Side-chain swaps in a minibinder against a Magnetospirillum CheY-like receiver

The target was FOG: CheY-like receiver, regulator of chemotaxis and motility, from an unclassified Magnetospirillum.

Target sequence, possibly one domain of the protein: MHTTPLKVIIVDDSIITVKKLTVLMEGLGHQVVATVSNGLDAIEAYRRHQPDLMTMDISLPDMDGMTATARIVAEFPAARIMMVTSHGQERMVIDSLDAGAKGYVLKPVRIEKLSDMIAKIMERAP

Starting sequence of the 84-residue minibinder: EEEEEEEERRQKRRIARFYRILLKRLKMDTRELRRLRREGENDEEIERIKENIEILRDWLYQLAYDNDLDYKEVEEVEEELEEQ

This is the structural model for those sequences.
């Protein structure tokens, strides 16, 4: 049942995107336990909070989101990281799979697509 | 109206390209999985590739469903894996 509350971390350097994703996650019944705006902070936030799900923007100011994803997955093999991408970044979704990402959503994020992708990610064994 | 139709066509082309990229990766991972099974070693790598194949399949089916694309090639790749 996908209505189980998840602890979520949002990684994005756009305040508008963070606010939108926060509203969407809360609307789905999940708890946003941290929001961070760069890759190094994402790694530290994962260590601190051990969330059920992390969203990761591909473009971050200090490293690309794939690098942050790979570092988190190397330390936490069960990590469930969903990439947040823009049109034109579709090739990078493939690279994100190699980094250990379990899903993706395209901007602008729609609640239906977010909900469907979360369900697919959570159904798979870590 | 004509600009809106052109944007829709550009979006469809981007989605089709993305679909083909994902499908190419699925075929590559499927071949690698078959190779590793024949060698009979490295269970950890086999499980990693199996997980990636499941993820790619889910992404391809959803993308095809959302955009009314033909997913026959995804089915063909799955049949090839089952034949082993």
């Amino acid at each position: 049942m996908h209505t189980t509350p998840l602890k979520v971390i949002i990684v994005d350097d756009s305040i508008i995107t963070v606010k939108k994703l926060t509203v969407l996650m809360e609307g789905l019944g999940h708890q946003v336990v941290a929001t961070v705006s760069n890759g190094l902070d994402a790694i530290e936030a994962y260590r601190r909070h051990q969330p059920d799900l992390m969203t990761m923007d591909i473009s971050l100011p200090d490293m690309d989101g794939m690098t942050a994803t790979a570092r988190i997955v190397a330390e936490f093999p069960a990590a469930r990281i969903m990439m947040v991408t823009s049109h034109g970044q579709e090739r990078m979704v493939i690279d994100s799979l190699d980094a250990g990402a379990k899903g993706y959503v395209l901007k602008p994020v729609r609640i239906e697509k977010l909900s469907d992708m979360i369900a697919k990610i959570m159904e798979r064994a870590p | 109206e004509e600009e809106e139709e052109e944007e829709e066509r550009r979006q469809k082309r981007r989605i089709a390209r993305f679909y083909r990229i994902l499908l190419k990766r699925l075929k590559m991972d499927t071949r690698e999985l078959r190779r590793l099974r024949r060698e009979g070693e490295n269970d950890e790598e086999i499980e990693r590739i199996k997980e990636n194949i499941e993820i790619l399949r889910d992404w391809l089916y959803q993308l095809a469903y959302d955009n009314d694309l033909d997913y026959k090639e995804v089915e063909e790749v799955e049949e090839e894996l089952e034949e082993q």

All structures and all changes in binding described here came from computation, and none was measured.

The first design, R25W, came out far behind the starting sequence in the prediction. R25, on the binder's first helix, had lain against target I94 and formed a salt bridge with target D98. With tryptophan there, the binder could not be placed on the target with confidence. Loss of the charge pair, the bulk of a rigid ring, or both may have been responsible. The starting sequence remained the parent sequence, on which the next swap was made.

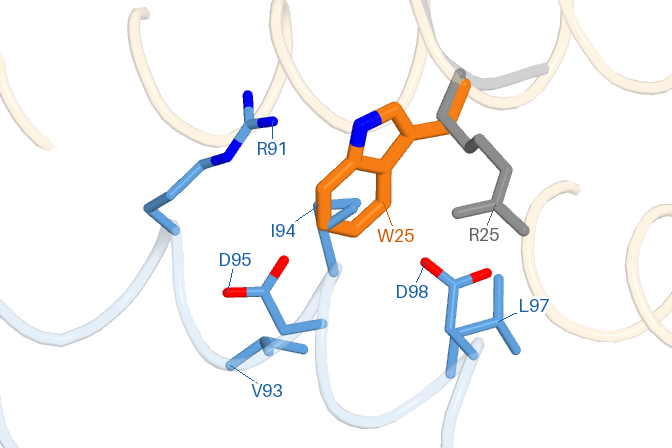
R25W laid onto the earlier pose near target I94 and D98, with the old side chain in gray, the new one in orange and target residues in blue. Only one of the repeated predictions is pictured each time, with dashes for its possible hydrogen bonds; the text goes by what most predictions agree on, which may be fewer bonds.

W59M, on the binder's second helix, also fell behind in the prediction, though by less. The tryptophan had covered target V93, L97, G103 and Y104, whereas methionine reached only Y104. A new salt bridge between binder D58 and target K120 did not make up the difference. This largely nonpolar patch appeared to need a broader side chain, and W59 was retained.

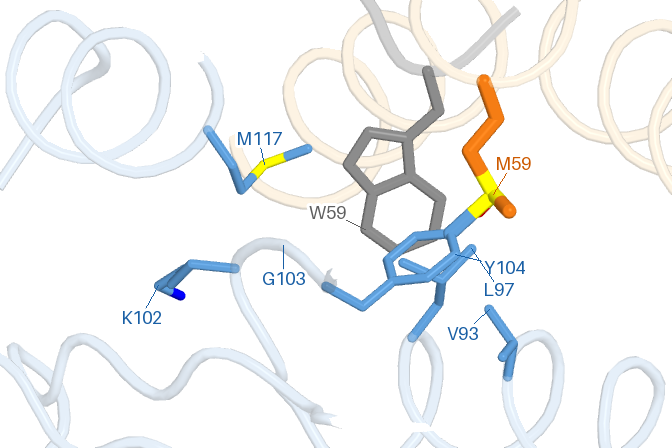
W59M with target V93, L97, G103 and Y104.

D66P left predicted binding about where it was. Binder D66, further along the second helix, had formed a salt bridge with target K113, which proline only grazed. The charge pair therefore seemed to contribute little, and even a residue that tends to disrupt helices was tolerated here. The swap was not carried forward.

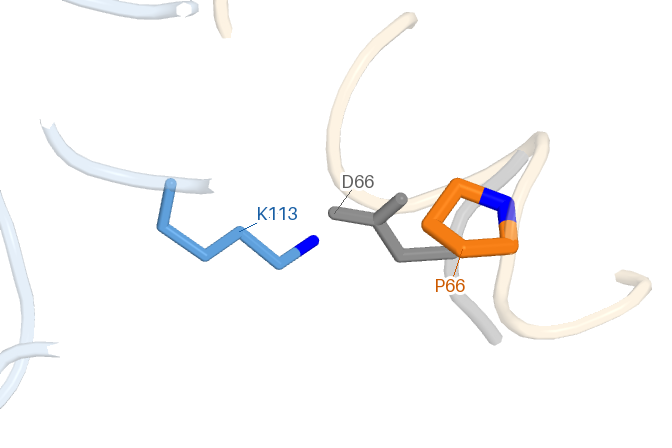
D66P beside target K113.

With L63N, the design came out level with the parent sequence. Both leucine and asparagine at this second-helix position made only glancing contact with target Y104, which probably explained why a polar replacement mattered so little. L63 stayed.

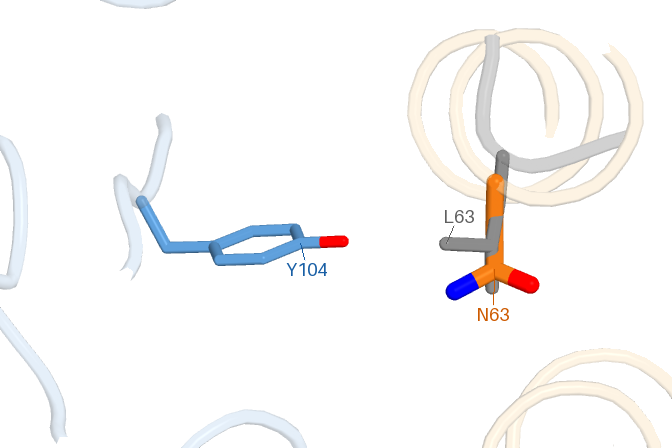
L63N beside target Y104.

The prediction for I55Y was likewise a draw. Tyrosine rested against target L97, K102 and R124 from the second helix, just as isoleucine had, so the larger ring found no new partner. Binder E54 gained a salt bridge with target R124 while binder E51 lost its bridge to target K102, changes that may have offset each other. The parent sequence kept I55.

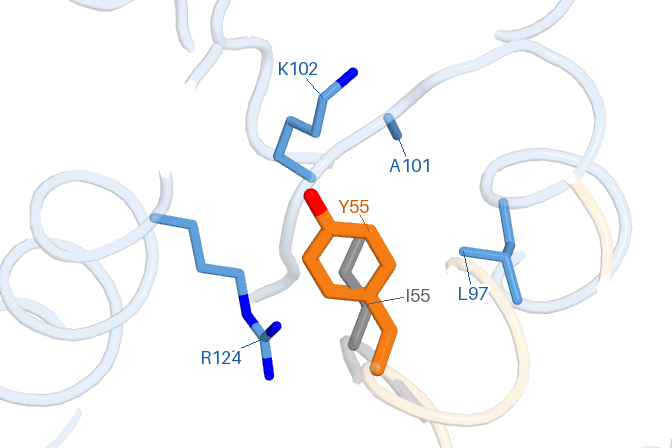
I55Y with target L97, K102 and R124.

F18L, on the first helix, made no appreciable difference to predicted binding. Phenylalanine had contacted target E90, V93 and Y104, and the smaller leucine held on to E90 and V93 but no longer reached Y104. Binder R17 also formed a salt bridge with target E90. Either the ring's extra reach was dispensable or that bridge compensated for it. The swap was set aside.

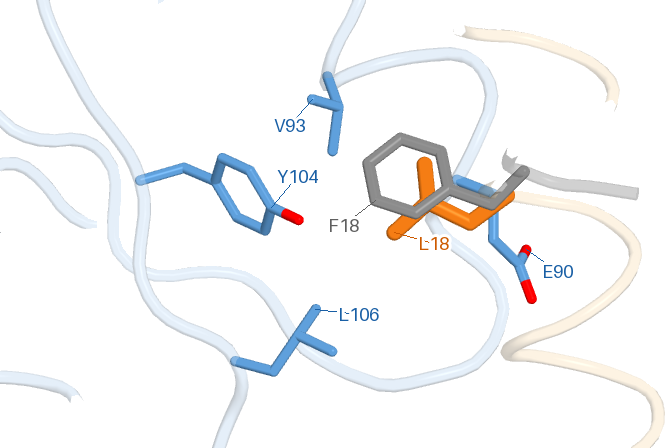
F18L with target E90, V93 and Y104.

D66H came out ahead in the prediction. In place of aspartate's salt bridge, histidine packed against target K113 and formed a hydrogen bond with target D116. Binder W59 also gained a hydrogen bond to the backbone of target K102. Since proline had shed the same salt bridge without benefit, the gain probably came from the added contacts. Histidine offers both a flat face for a lysine chain and a hydrogen-bond donor for a carboxylate. This design became the parent sequence.

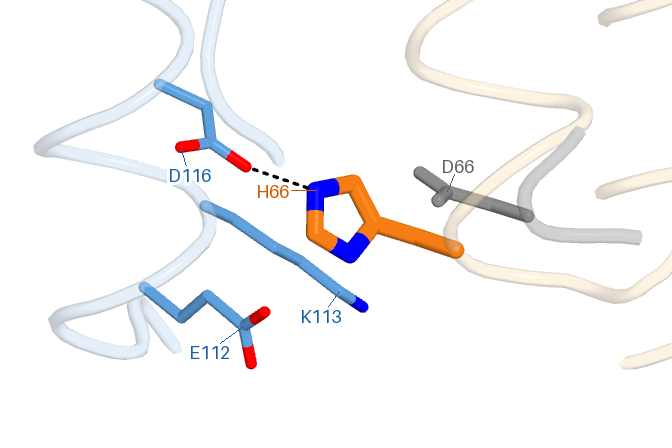
D66H with target K113 and D116.

Q62N ran even with the new parent sequence. Glutamine, on the binder's second helix, had leaned on target K120, and the shorter asparagine touched target M117 instead. Trading one neighbor for another while keeping a polar amide apparently changed little, and the swap was dropped.

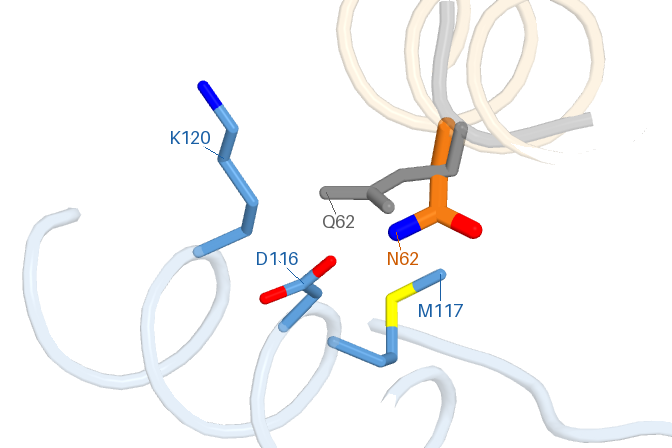
Q62N with target M117 and K120.

L22F finished neither ahead nor behind in the prediction. Leucine, on the first helix, had touched only target I94, while phenylalanine extended to V93 and Y104 as well. Binder R17 and I21 also came into contact with target E90, R17 through a salt bridge. The contacts did not explain why this wider footprint brought no gain. L22 was retained.

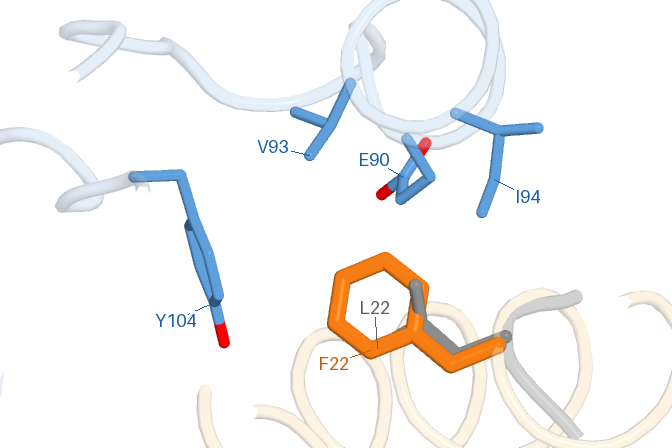
L22F with target V93, I94 and Y104.

Q62L moved the design ahead in the prediction. Where glutamine had met only target K120, leucine lay against D116, M117 and K120 together. Nearby, binder D58 formed a salt bridge with K120 and binder Y61 settled against the same lysine. A nonpolar side chain plausibly suited the methionine and the hydrocarbon stretch of the lysine better than either amide had, leaving the lysine's charged tip available to D58. The parent sequence now carried D66H/Q62L.

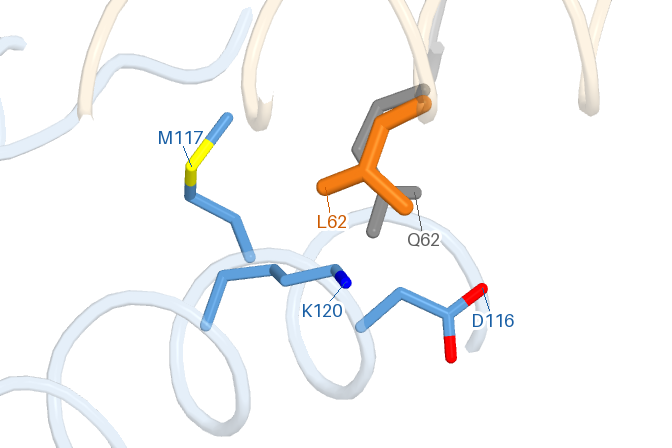
Q62L with target D116, M117 and K120.

Swapping that leucine in turn, L62M, put the design behind in the prediction. Methionine still contacted target D116, M117 and K120, and binder W59 gained a backbone hydrogen bond with target Y104. However, the salt bridge from binder D58 to target K120 disappeared, as did the packing of binder Q11 on target H87. Nonpolar character alone was evidently insufficient, and the compact, branched shape of leucine may have supported the surrounding contacts better. L62 stayed.

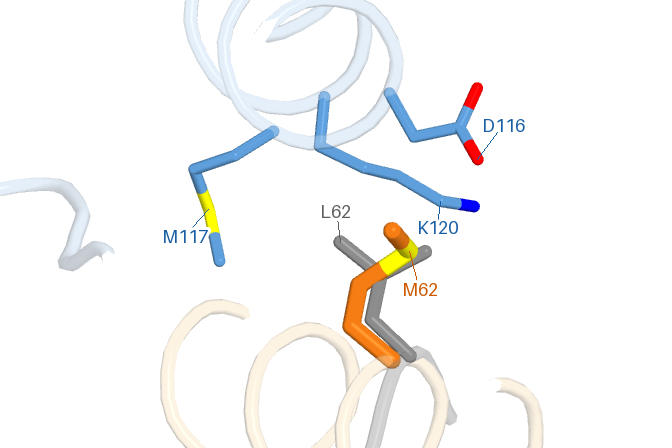
L62M with target D116, M117 and K120.

R25Y trailed the parent sequence by a wide margin in the prediction. In this background, the contact made by binder R25 was its salt bridge with target D98, and with tyrosine no reliable bound arrangement emerged. Tyrosine, like tryptophan, removed the positive charge and introduced a stiff ring. The shared result suggested that the arginine anchored the first helix, although it did not separate the effects of charge and shape. R25 was kept.

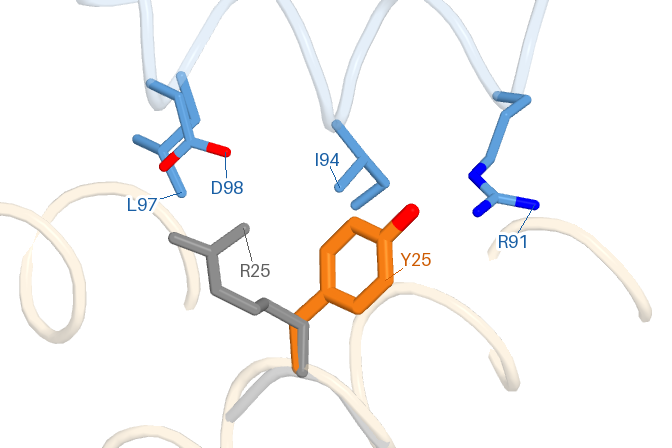
R25Y laid onto the earlier pose near target I94 and D98.

For E4M, the prediction was essentially unchanged. Near the start of the binder's first helix, neither glutamate nor methionine made a lasting contact with the target, so the added nonpolar surface had nothing to cover. The swap was not adopted.

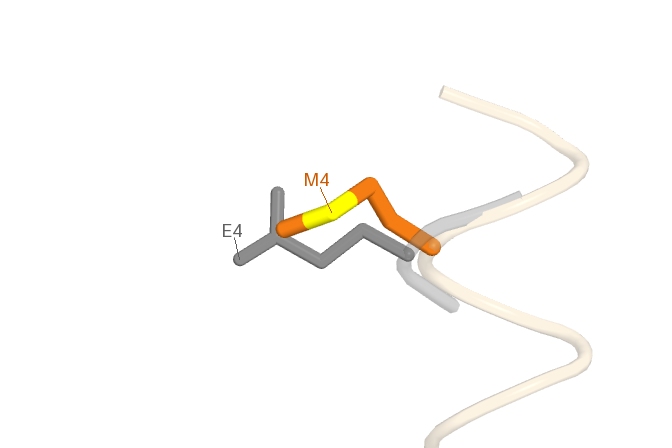
E4M, with no target residue close enough to be drawn.

E51V came out on a par with the parent sequence. Binder E51, on the second helix, had formed a salt bridge with target K102, whereas valine made no persistent contact. The bridge appeared expendable, as charge pairs exposed to water often are. E51 remained in place.

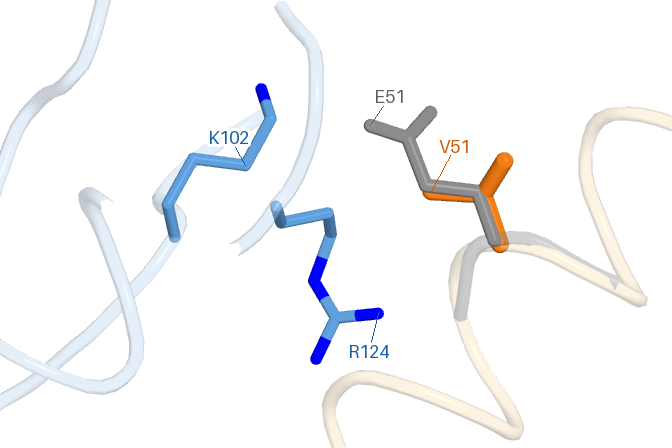
E51V near target K102 and R124.

L60M shifted the prediction little in either direction. This second-helix position had no stable contact with the target before or after the swap. Binder Y61 lost its packing against target K120 at no evident cost, which suggested that this contact was secondary. The parent sequence kept L60.

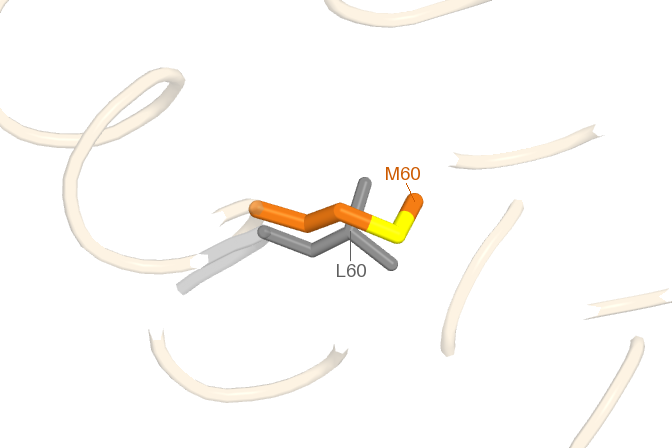
L60M, with no target residue near enough to be shown.

L22V kept pace with the parent sequence in the prediction. The smaller valine still reached target I94 from the first helix, although binder W59 lost both its packing on target K102 and its hydrogen bond to that residue's backbone. Leucine, phenylalanine and valine had all touched I94 and fared alike, so nonpolar contact seemed to matter more here than size. The tolerated loss at W59 also implied that its hydrogen bond was not the main source of the D66H gain. The swap was not retained.

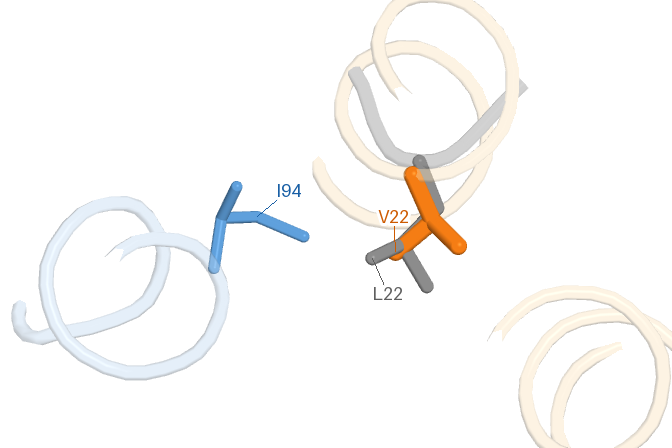
L22V beside target I94.

The best design overall was Q62L/D66H, which came out far ahead of the starting sequence in the prediction and had a confidently modelled interface.

Final sequence: EEEEEEEERRQKRRIARFYRILLKRLKMDTRELRRLRREGENDEEIERIKENIEILRDWLYLLAYHNDLDYKEVEEVEEELEEQ

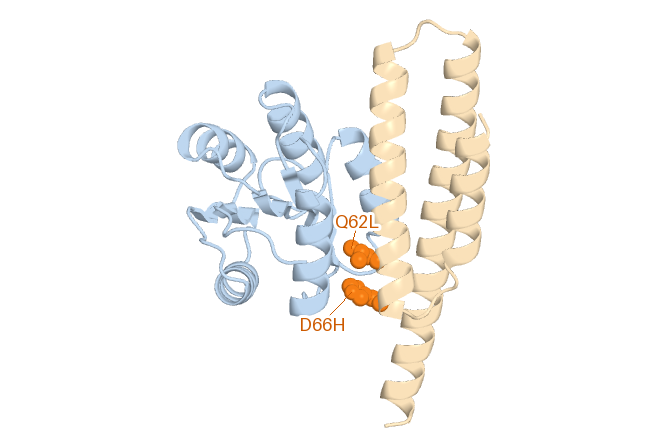
The final complex, with the target in pale blue, the binder in pale orange and the side chains changed by Q62L/D66H as orange spheres.

Taken together, the predictions favored a binder that covered the target's nonpolar patch around V93, I94, L97 and Y104 and extended onto the helix bearing K113, D116, M117 and K120. Binder position 25 needed arginine, among the residues tried, opposite target D98, and position 59 did better with the broad ring of tryptophan across the patch. Leucine was preferred at 62, against target D116, M117 and K120, as was histidine at 66, against target K113 and D116. Binder positions 18, 22 and 55 accepted the other hydrophobic or aromatic side chains tested, without gain. Binder Q11 at target H87, I21 at I94, N52 and L56 at L97, and D58 at K120 and R124 completed the interface but were never swapped.

The predictions argued against aromatic residues at binder position 25 and against methionine at 59 or 62. They showed little benefit from the salt bridges made by binder E51 and D66, or from the swaps at 4, 60 and 63, which lay off the interface or at its margin. What they favored was keeping R25 and W59 while fitting leucine and histidine against the target helix that runs from K113 to K120.